The binder covers a patch of a Streptomyces DddA-like double-stranded DNA deaminase toxin where a helix, neighbouring strands and exposed loops come together. Every structure and binding outcome described here is a computational prediction rather than a measurement.

Target sequence: MLAGATTPVLVHNCNVGDIADGLPARASGDPAVGQVVNIGDSGASRVGAPFKSGHSSSSDDINQFLMDSPDIANPASGPHASITHVETKLAWRMRQAGVTSLDVVINHSGGPCTGRFSCSSAVPAILPQGSSMTVWFRGAAGSVQSVTLHGRARG

Starting binder, a minibinder of 93 residues: MKKFSSKSFESFLEFLEKFSKKIEEYREEDEEKIEEFKKELIEYFKNERGNRIVQLMILEILEIFDDPEKNKEYYLKRLKKIIEELKKVLKKR

Co-folded model of the target and the binder:
């Protein structure tokens, strides 16, 4: 099963692009940043303050959930690296609150990270079936792109 | 704007003002209260079905309690800013 295999959508979205461009450039040592947005008929708007990567009071719970999950491979040792990622932390909050759909703009030109232990694997393992997260970013070539991560957790 | 029910925002503002008062009045020695506050937020969300912005704001409010090193002063400061933002939405500058 291909983890995190979603096709990027090339969309010209002036408000999302402006929001992406307004996020801090990611300097060495700075946390990754994500901005929750509401996308409507007239464009996008920021909702709340940006989220930052890093350990949280939920990190151990997220790790235990992922370690117990049949929907993601476990690392050979140590916790899942993705538990500190903005996308993974947001997915956990979506699950806790029952939020089934979310748009987030991140400050990484490559989008959500990929691989067996990445947030592209963790987010689908956290979100229930029927839920999704759309991650928006300014791609390295300059276009606004998105990746939609679909939940597959069974409970 | 025209796509949002102002009744839902008004109800949420009333909830947040009461919620903020509970946080102001709790005793910090009562460490279990933080989890009760989180549960109250989640229950409000479960009962709030029609307002996407309110739903998304609850995610931000839950984040306030996510750092175990923060205290009552921080919670109240963050909630006050959210309440002010919501009041701006209701006034529609």
């Amino acid at each position: 099963m291909l983890a995190g295999a979603t096709t990027p959508v090339l969309v010209h979205n002036c408000n999302v692009g402006d929001i992406a461009d307004g996020l801090p450039a990611r300097a060495s040592g700075d946390p990754a940043v994500g901005q929750v947005v509401n996308i409507g008929d007239s464009g996008a708007s920021r909702v709340g303050a940006p989220f930052k990567s890093g350990h949280s009071s939920s990190s151990d719970d997220i790790n235990q959930f992922l370690m117990d999950s049949p929907d993601i491979a476990n690392p050979a040792s140590g916790p899942h690296a993705s538990i500190t990622h903005v996308e993974t932390k947001l997915a956990w909050r979506m699950r806790q609150a029952g939020v089934t759909s979310l748009d987030v703009v991140i400050n990484h030109s490559g989008g959500p990270c990929t691989g067996r232990f990445s947030c592209s694997s963790a987010v689908p393992a956290i979100l229930p079936q029927g839920s999704s997260m759309t991650v928006w970013f300014r791609g390295a070539a300059g276009s606004v792109q998105s990746v939609t991560l679909h939940g597959r957790a069974r409970g | 704007m025209k796509k949002f029910s102002s009744k839902s925002f008004e109800s949420f503002l009333e909830f947040l003002e009461k919620f903020s008062k509970k946080i102001e009045e709790y005793r910090e020695e009562d460490e279990e209260k933080i989890e009760e506050f989180k549960k109250e937020l989640i229950e409000y969300f479960k009962n709030e079905r029609g307002n996407r912005i309110v739903q998304l704001m609850i995610l931000e409010i839950l984040e306030i309690f996510d750092d175990p090193e923060k205290n009552k002063e921080y919670y109240l400061k963050r909630l006050k800013k959210i309440i002010e933002e919501l009041k701006k939405v209701l006034k529609k500058r």

The binder's third helix supplies most of the starting contacts, with help from its second. Each trial changes the incumbent, meaning the best design so far, and is compared with it.

## Trial 1: position 62

Could L62E give the binder a tighter hold on the target?

No, a looser hold is predicted. Leu62, on the binder's third helix, only grazes target Ala97, yet glutamate leaves no reliable bound arrangement. A charge beside that nonpolar side chain may be costly. The starting design stays.

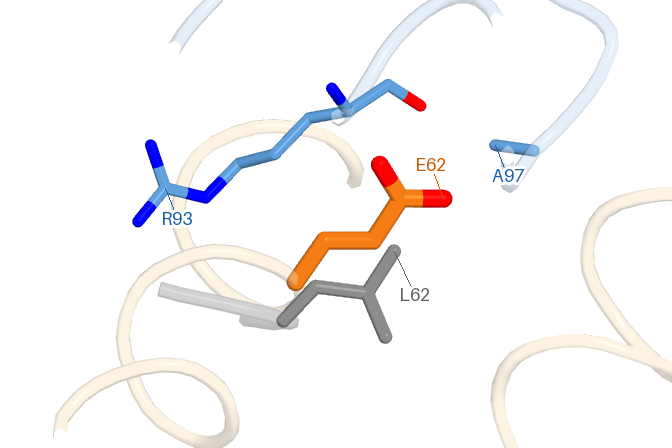
L62E near target Arg93 and Ala97, overlaid on the incumbent's pose, with the old side chain gray, the new one orange and target residues blue. Here and below, any dashes link polar atoms that lie close in one sampled model; only those that persist from model to model count as bonds in the text.

## Trial 2: position 59

Is the L59K variant likely to gain or lose affinity?

It is predicted to lose affinity. Binder Leu59, also on the third helix, rests against target Arg93 and Val99. With lysine the binder cannot be placed confidently, plausibly because a positive charge now faces an arginine and a hydrophobic surface. Leucine is retained.

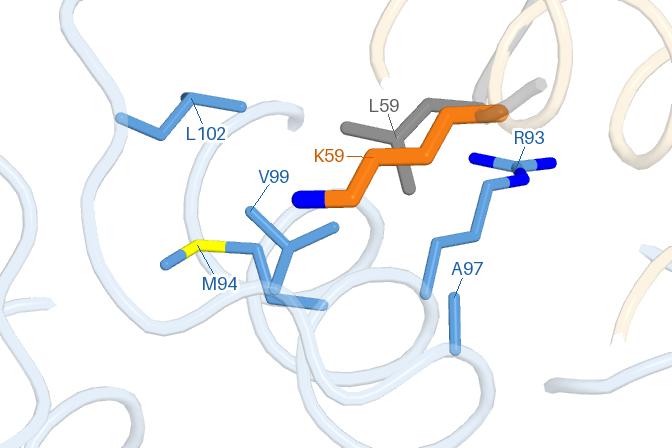
L59K overlaid on the incumbent's pose, near target Arg93, Met94, Val99 and Leu102.

## Trial 3: positions 45, 59 and 66

What is the expected effect of F45Q/L59G/D66S on binding?

Binding is expected to weaken, and the set is dropped. Binder Phe45, on the second helix, covers target Ala97, Gly98 and Val99, next to Leu59's contacts. Binder Asp66 hydrogen-bonds to target Ser57 and Ser58 and forms a salt bridge with Arg93. The variant sheds hydrophobic bulk and a charge together, so its uncertain placement cannot be blamed on one change.

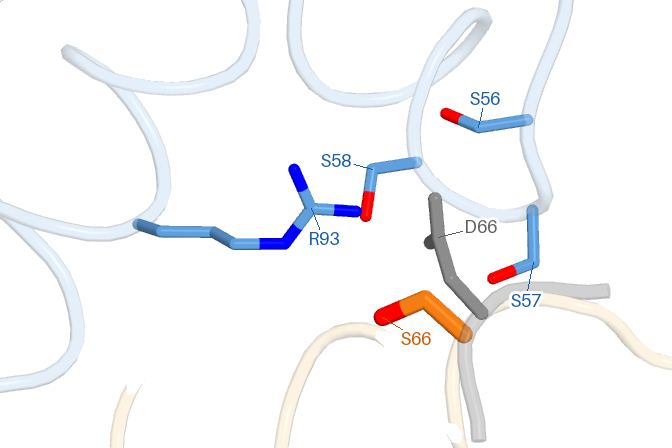
D66S overlaid on the incumbent's pose, near target Ser56, Ser57, Ser58 and Arg93.

## Trial 4: positions 3, 60 and 62

Could K3L/E60R/L62K tighten the binder's grip?

No, the modelled grip is looser, with no dependable pose. Binder Lys3, in a loop, has no lasting target contact, while Glu60 lies against target Gly48 and hydrogen-bonds to the Ala49 backbone. Two new positive charges on the binding helix may sit poorly near target Arg93, though neither is tested alone. The incumbent stands.

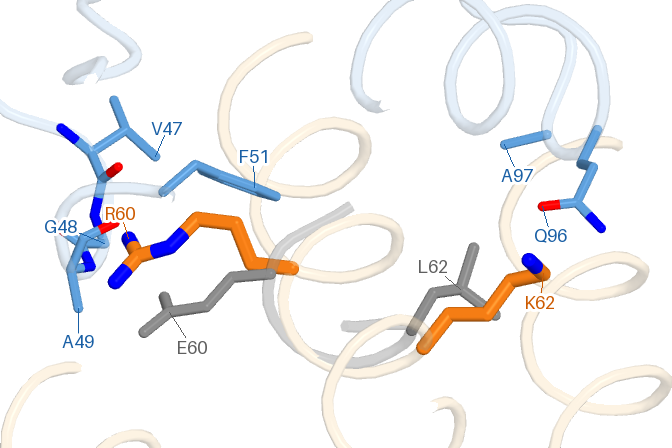
E60R/L62K overlaid on the incumbent's pose, near target Gly48, Ala49, Gln96 and Ala97.

## Trial 5: position 63

Should E63D gain or lose affinity for the target?

It is predicted to gain a great deal. Binder Glu63 lies against target Phe51 and Arg93; aspartate keeps both contacts and adds a salt bridge to Arg93. Being one carbon shorter, it probably holds the same charge at a better distance. This variant becomes the incumbent.

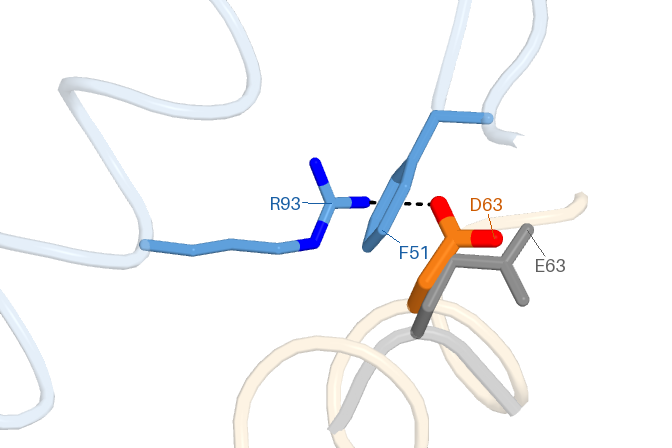
E63D with target Phe51 and Arg93.

## Trial 6: position 52

In short, how is R52I expected to affect binding?

It is expected to diminish binding sharply. Binder Arg52, early in the third helix, hydrogen-bonds to the backbone of target Ser101. Isoleucine's side chain cannot donate that bond, which may explain why no convincing complex emerges. Arginine stays.

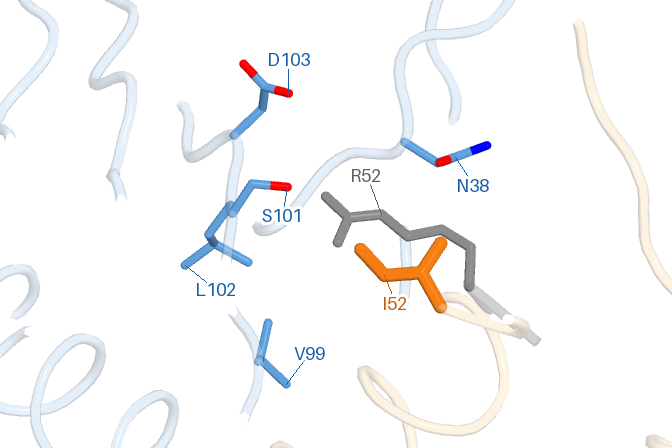
R52I overlaid on the incumbent's pose, near target Asn38, Ser101 and Asp103.

## Trial 7: position 62 again

With Asp63 in place, could L62E give a tighter hold?

No, a much looser one is predicted. Binder Leu62 now brushes target Arg93, Gln96 and Ala97, and glutamate again leaves the placement uncertain. The nearby arginine does not rescue an acid here, suggesting that this site prefers a nonpolar residue. The change is discarded.

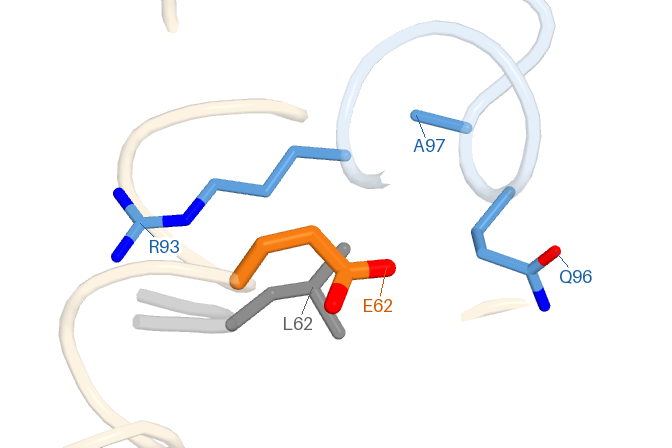
L62E with target Arg93, Gln96 and Ala97.

## Trial 8: positions 57, 60 and 81

Is M57Y/E60H/K81R likely to raise or lower affinity?

It is predicted to raise it, and all three changes carry forward. Binder Met57 only skims target Val47, whereas tyrosine settles against Val47 and Gly48. Binder His60 trades glutamate's hydrogen bond to the target Ala49 backbone for one to the Val47 backbone, and extends its packing from Gly48 and Ala49 to Val47 and Phe51. Binder Leu56 also gains contact with target Asn38, while position 81, on the fourth helix, remains outside the interface. The two rings plausibly cover this loop better, but their shares cannot be separated.

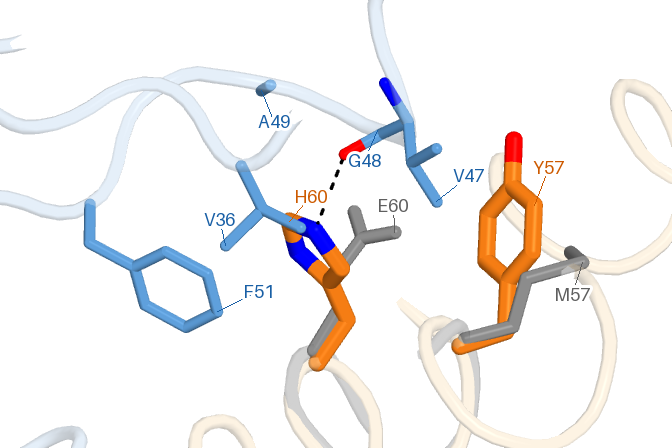
M57Y/E60H with target Val47, Gly48, Ala49 and Phe51.

## Trial 9: positions 42, 57 and 66

What should I42L/Y57L/D66N do to binding?

Much weaker binding is expected, so the incumbent remains. Binder position 42, on the second helix, moves from target Gln96 to Ala97, and Leu57 meets target Val9 and Val47 but leaves Gly48. Neutral Asn66 keeps hydrogen bonds to target Ser57 but loses those to Ser58 and the Arg93 salt bridge. The pose shifts, drawing binder Leu59 off target Met94 and Leu102. The missing charge is a plausible contributor, though not an isolated one.

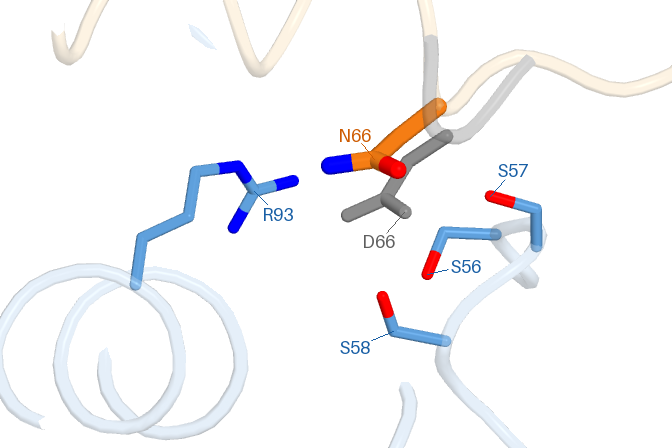
D66N with target Ser56, Ser57, Ser58 and Arg93.

## Trial 10: positions 58, 60 and 67

Could I58M/H60V/D67T make the binder hold more tightly?

No, the predicted hold stays similar, and the set is not kept. Binder positions 58 and 67 lose faint contacts with target Ala97 and Ser57, respectively. Binder Val60 gives up histidine's hydrogen bond and its contacts with target Ala49 and Phe51, but keeps Val47 and Gly48 and reaches Val36. Binder Asp66 adds hydrogen bonds to the target's serines, so gains and losses may cancel.

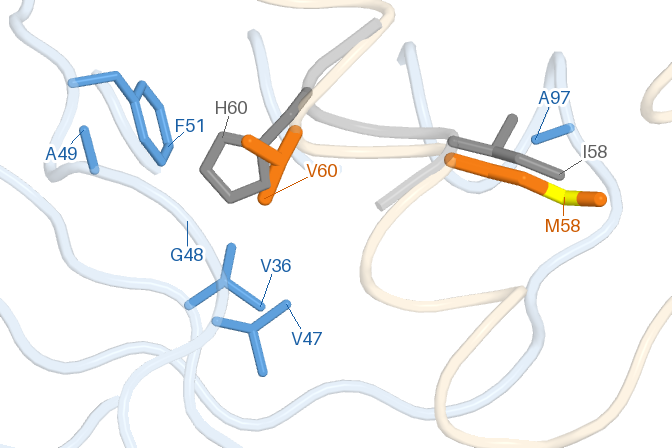
I58M/H60V with target Val36, Val47, Gly48, Phe51 and Ala97.

## Trial 11: position 53

Does I53K stand to gain or lose affinity?

Neither: predicted affinity holds, and isoleucine stays. Binder Ile53 leans on target Asn38, whereas lysine only brushes Ser45 and Val47. Binder Phe65 and Asp66 each lose a hydrogen bond to target Ser57, without evident cost. Position 53 may be exposed enough to accommodate a charge.

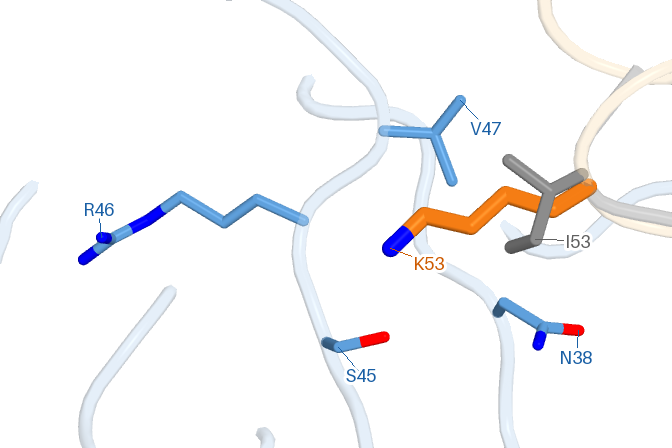
I53K with target Asn38, Ser45, Arg46 and Val47.

## Trial 12: positions 53, 60 and 63

What effect on binding is expected from I53Q/H60Y/D63Y?

A large loss is expected, and the set is rejected. Binder Gln53 hydrogen-bonds to target Asn38, while Tyr60 bonds to the target Ala49 backbone but leaves Val47 and Phe51. Binder Tyr63 keeps target Phe51 and loses the Arg93 salt bridge, and binder Lys38 now sits close to that like-charged arginine. Given trial 5, the lost bridge is a likely cause, though the other changes may contribute.

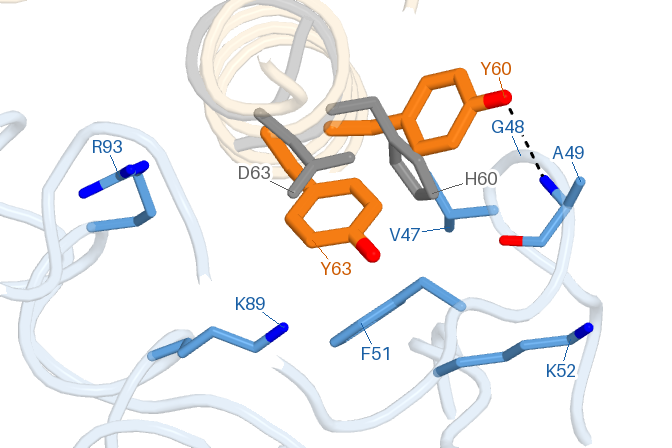
H60Y/D63Y with target Val47, Ala49, Phe51 and Arg93.

## Trial 13: position 59

Could L59D strengthen the binder's hold?

No, the hold is predicted to be far looser, with no trustworthy pose. Binder Leu59 nestles against target Arg93, Met94 and Leu102. Aspartate fares poorly, as lysine did, suggesting that this largely hydrophobic pocket resists either charge. Leucine remains.

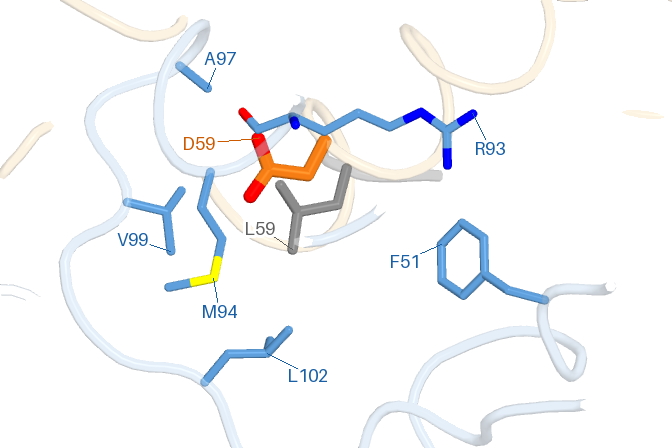
L59D overlaid on the incumbent's pose, near target Arg93, Met94, Val99 and Leu102.

## Trial 14: positions 45, 59 and 85

Is F45M/L59F/E85R likely to gain or lose affinity?

It is predicted to lose heavily and is set aside. Binder Met45 keeps phenylalanine's contacts with target Ala97 and Val99, and position 85 loses a slight touch on target Gly48. Binder Phe59 adds target Phe51, Leu90 and Val99 to leucine's partners. These contacts do not explain the loss; the ring may crowd the pocket, but it is not tested alone.

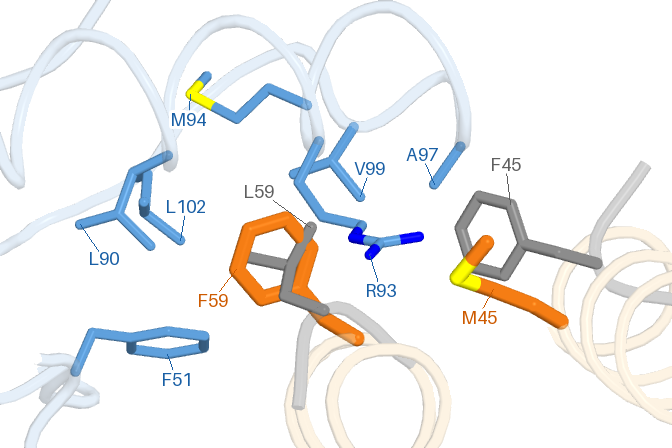
F45M/L59F with target Phe51, Leu90, Met94, Ala97, Val99 and Leu102.

## Trial 15: position 58

What is the expected effect of I58M on its own?

It is expected to enhance binding, and the variant becomes the incumbent. Both side chains merely graze target Ala97, and binder Phe65 loses its backbone hydrogen bond to target Ser57, so the contacts offer no explanation. Unbranched methionine may suit the helix better, and its companion changes in trial 10 may have masked that benefit.

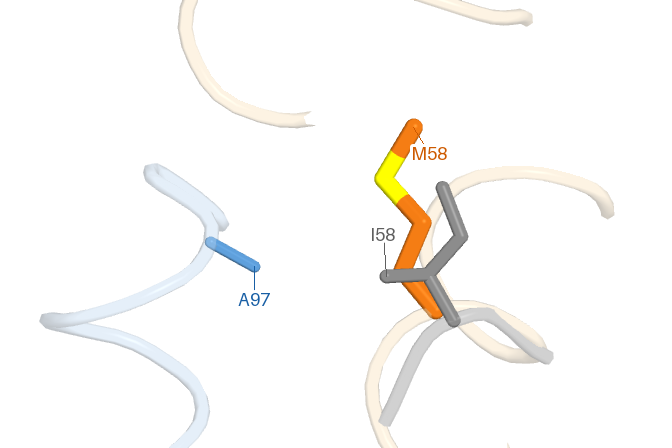
I58M with target Ala97.

## Trial 16: position 48

Could E48S give the binder a firmer hold?

No, the modelled hold is about the same. Neither glutamate nor serine in this binder loop makes a persistent target contact, which fits the lack of effect. The incumbent is unchanged.

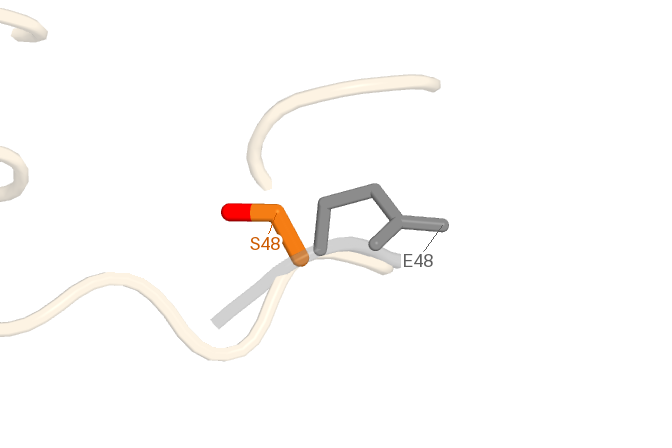
E48S, with no target residue close enough to be drawn.

## The resulting design

The best design comes from trial 15 and carries M57Y/I58M/E60H/E63D/K81R. It is predicted to bind far better than the start, with a confidently modelled interface.

Final sequence: MKKFSSKSFESFLEFLEKFSKKIEEYREEDEEKIEEFKKELIEYFKNERGNRIVQLYMLHILDIFDDPEKNKEYYLKRLKRIIEELKKVLKKR

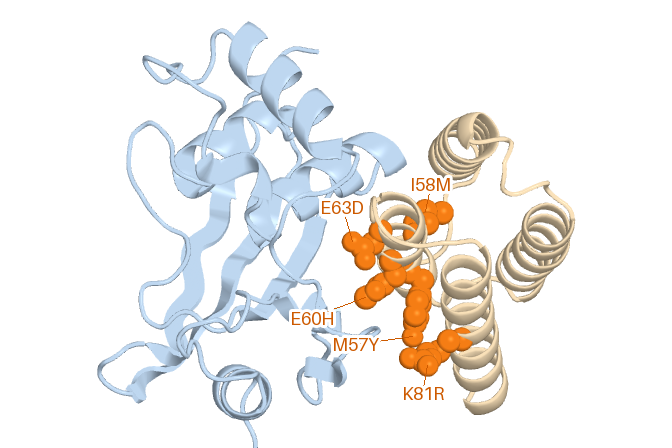
The whole final complex, with the target pale blue, the binder pale orange and side chains that differ from the start as orange spheres.

## What does this target want from a binder?

The predictions favor short acidic side chains around target Arg93: binder Asp63, the clearest single gain, and Asp66, which also hydrogen-bonds to the target's serine loop. They favor leucine at binder position 59, against target Met94, Val99 and Leu102, with nonpolar Leu62 alongside and Arg52 bonding to the target Ser101 backbone.

Over the target loop from Val47 to Phe51, binder Tyr57 and His60 are favored as a pair, though valine at 60 is tolerated in one combination. Methionine is preferred at binder position 58 for unclear reasons. Binder Phe45 and Leu56 supply further hydrophobic packing, while positions 48 and 53 accept the replacements tried singly.

The predictions argue against charges at binder positions 59 and 62 and against losing Arg52's hydrogen bond. Less directly, they disfavor neutralizing either aspartate or enlarging Leu59, since extra contacts alone do not ensure better predicted binding.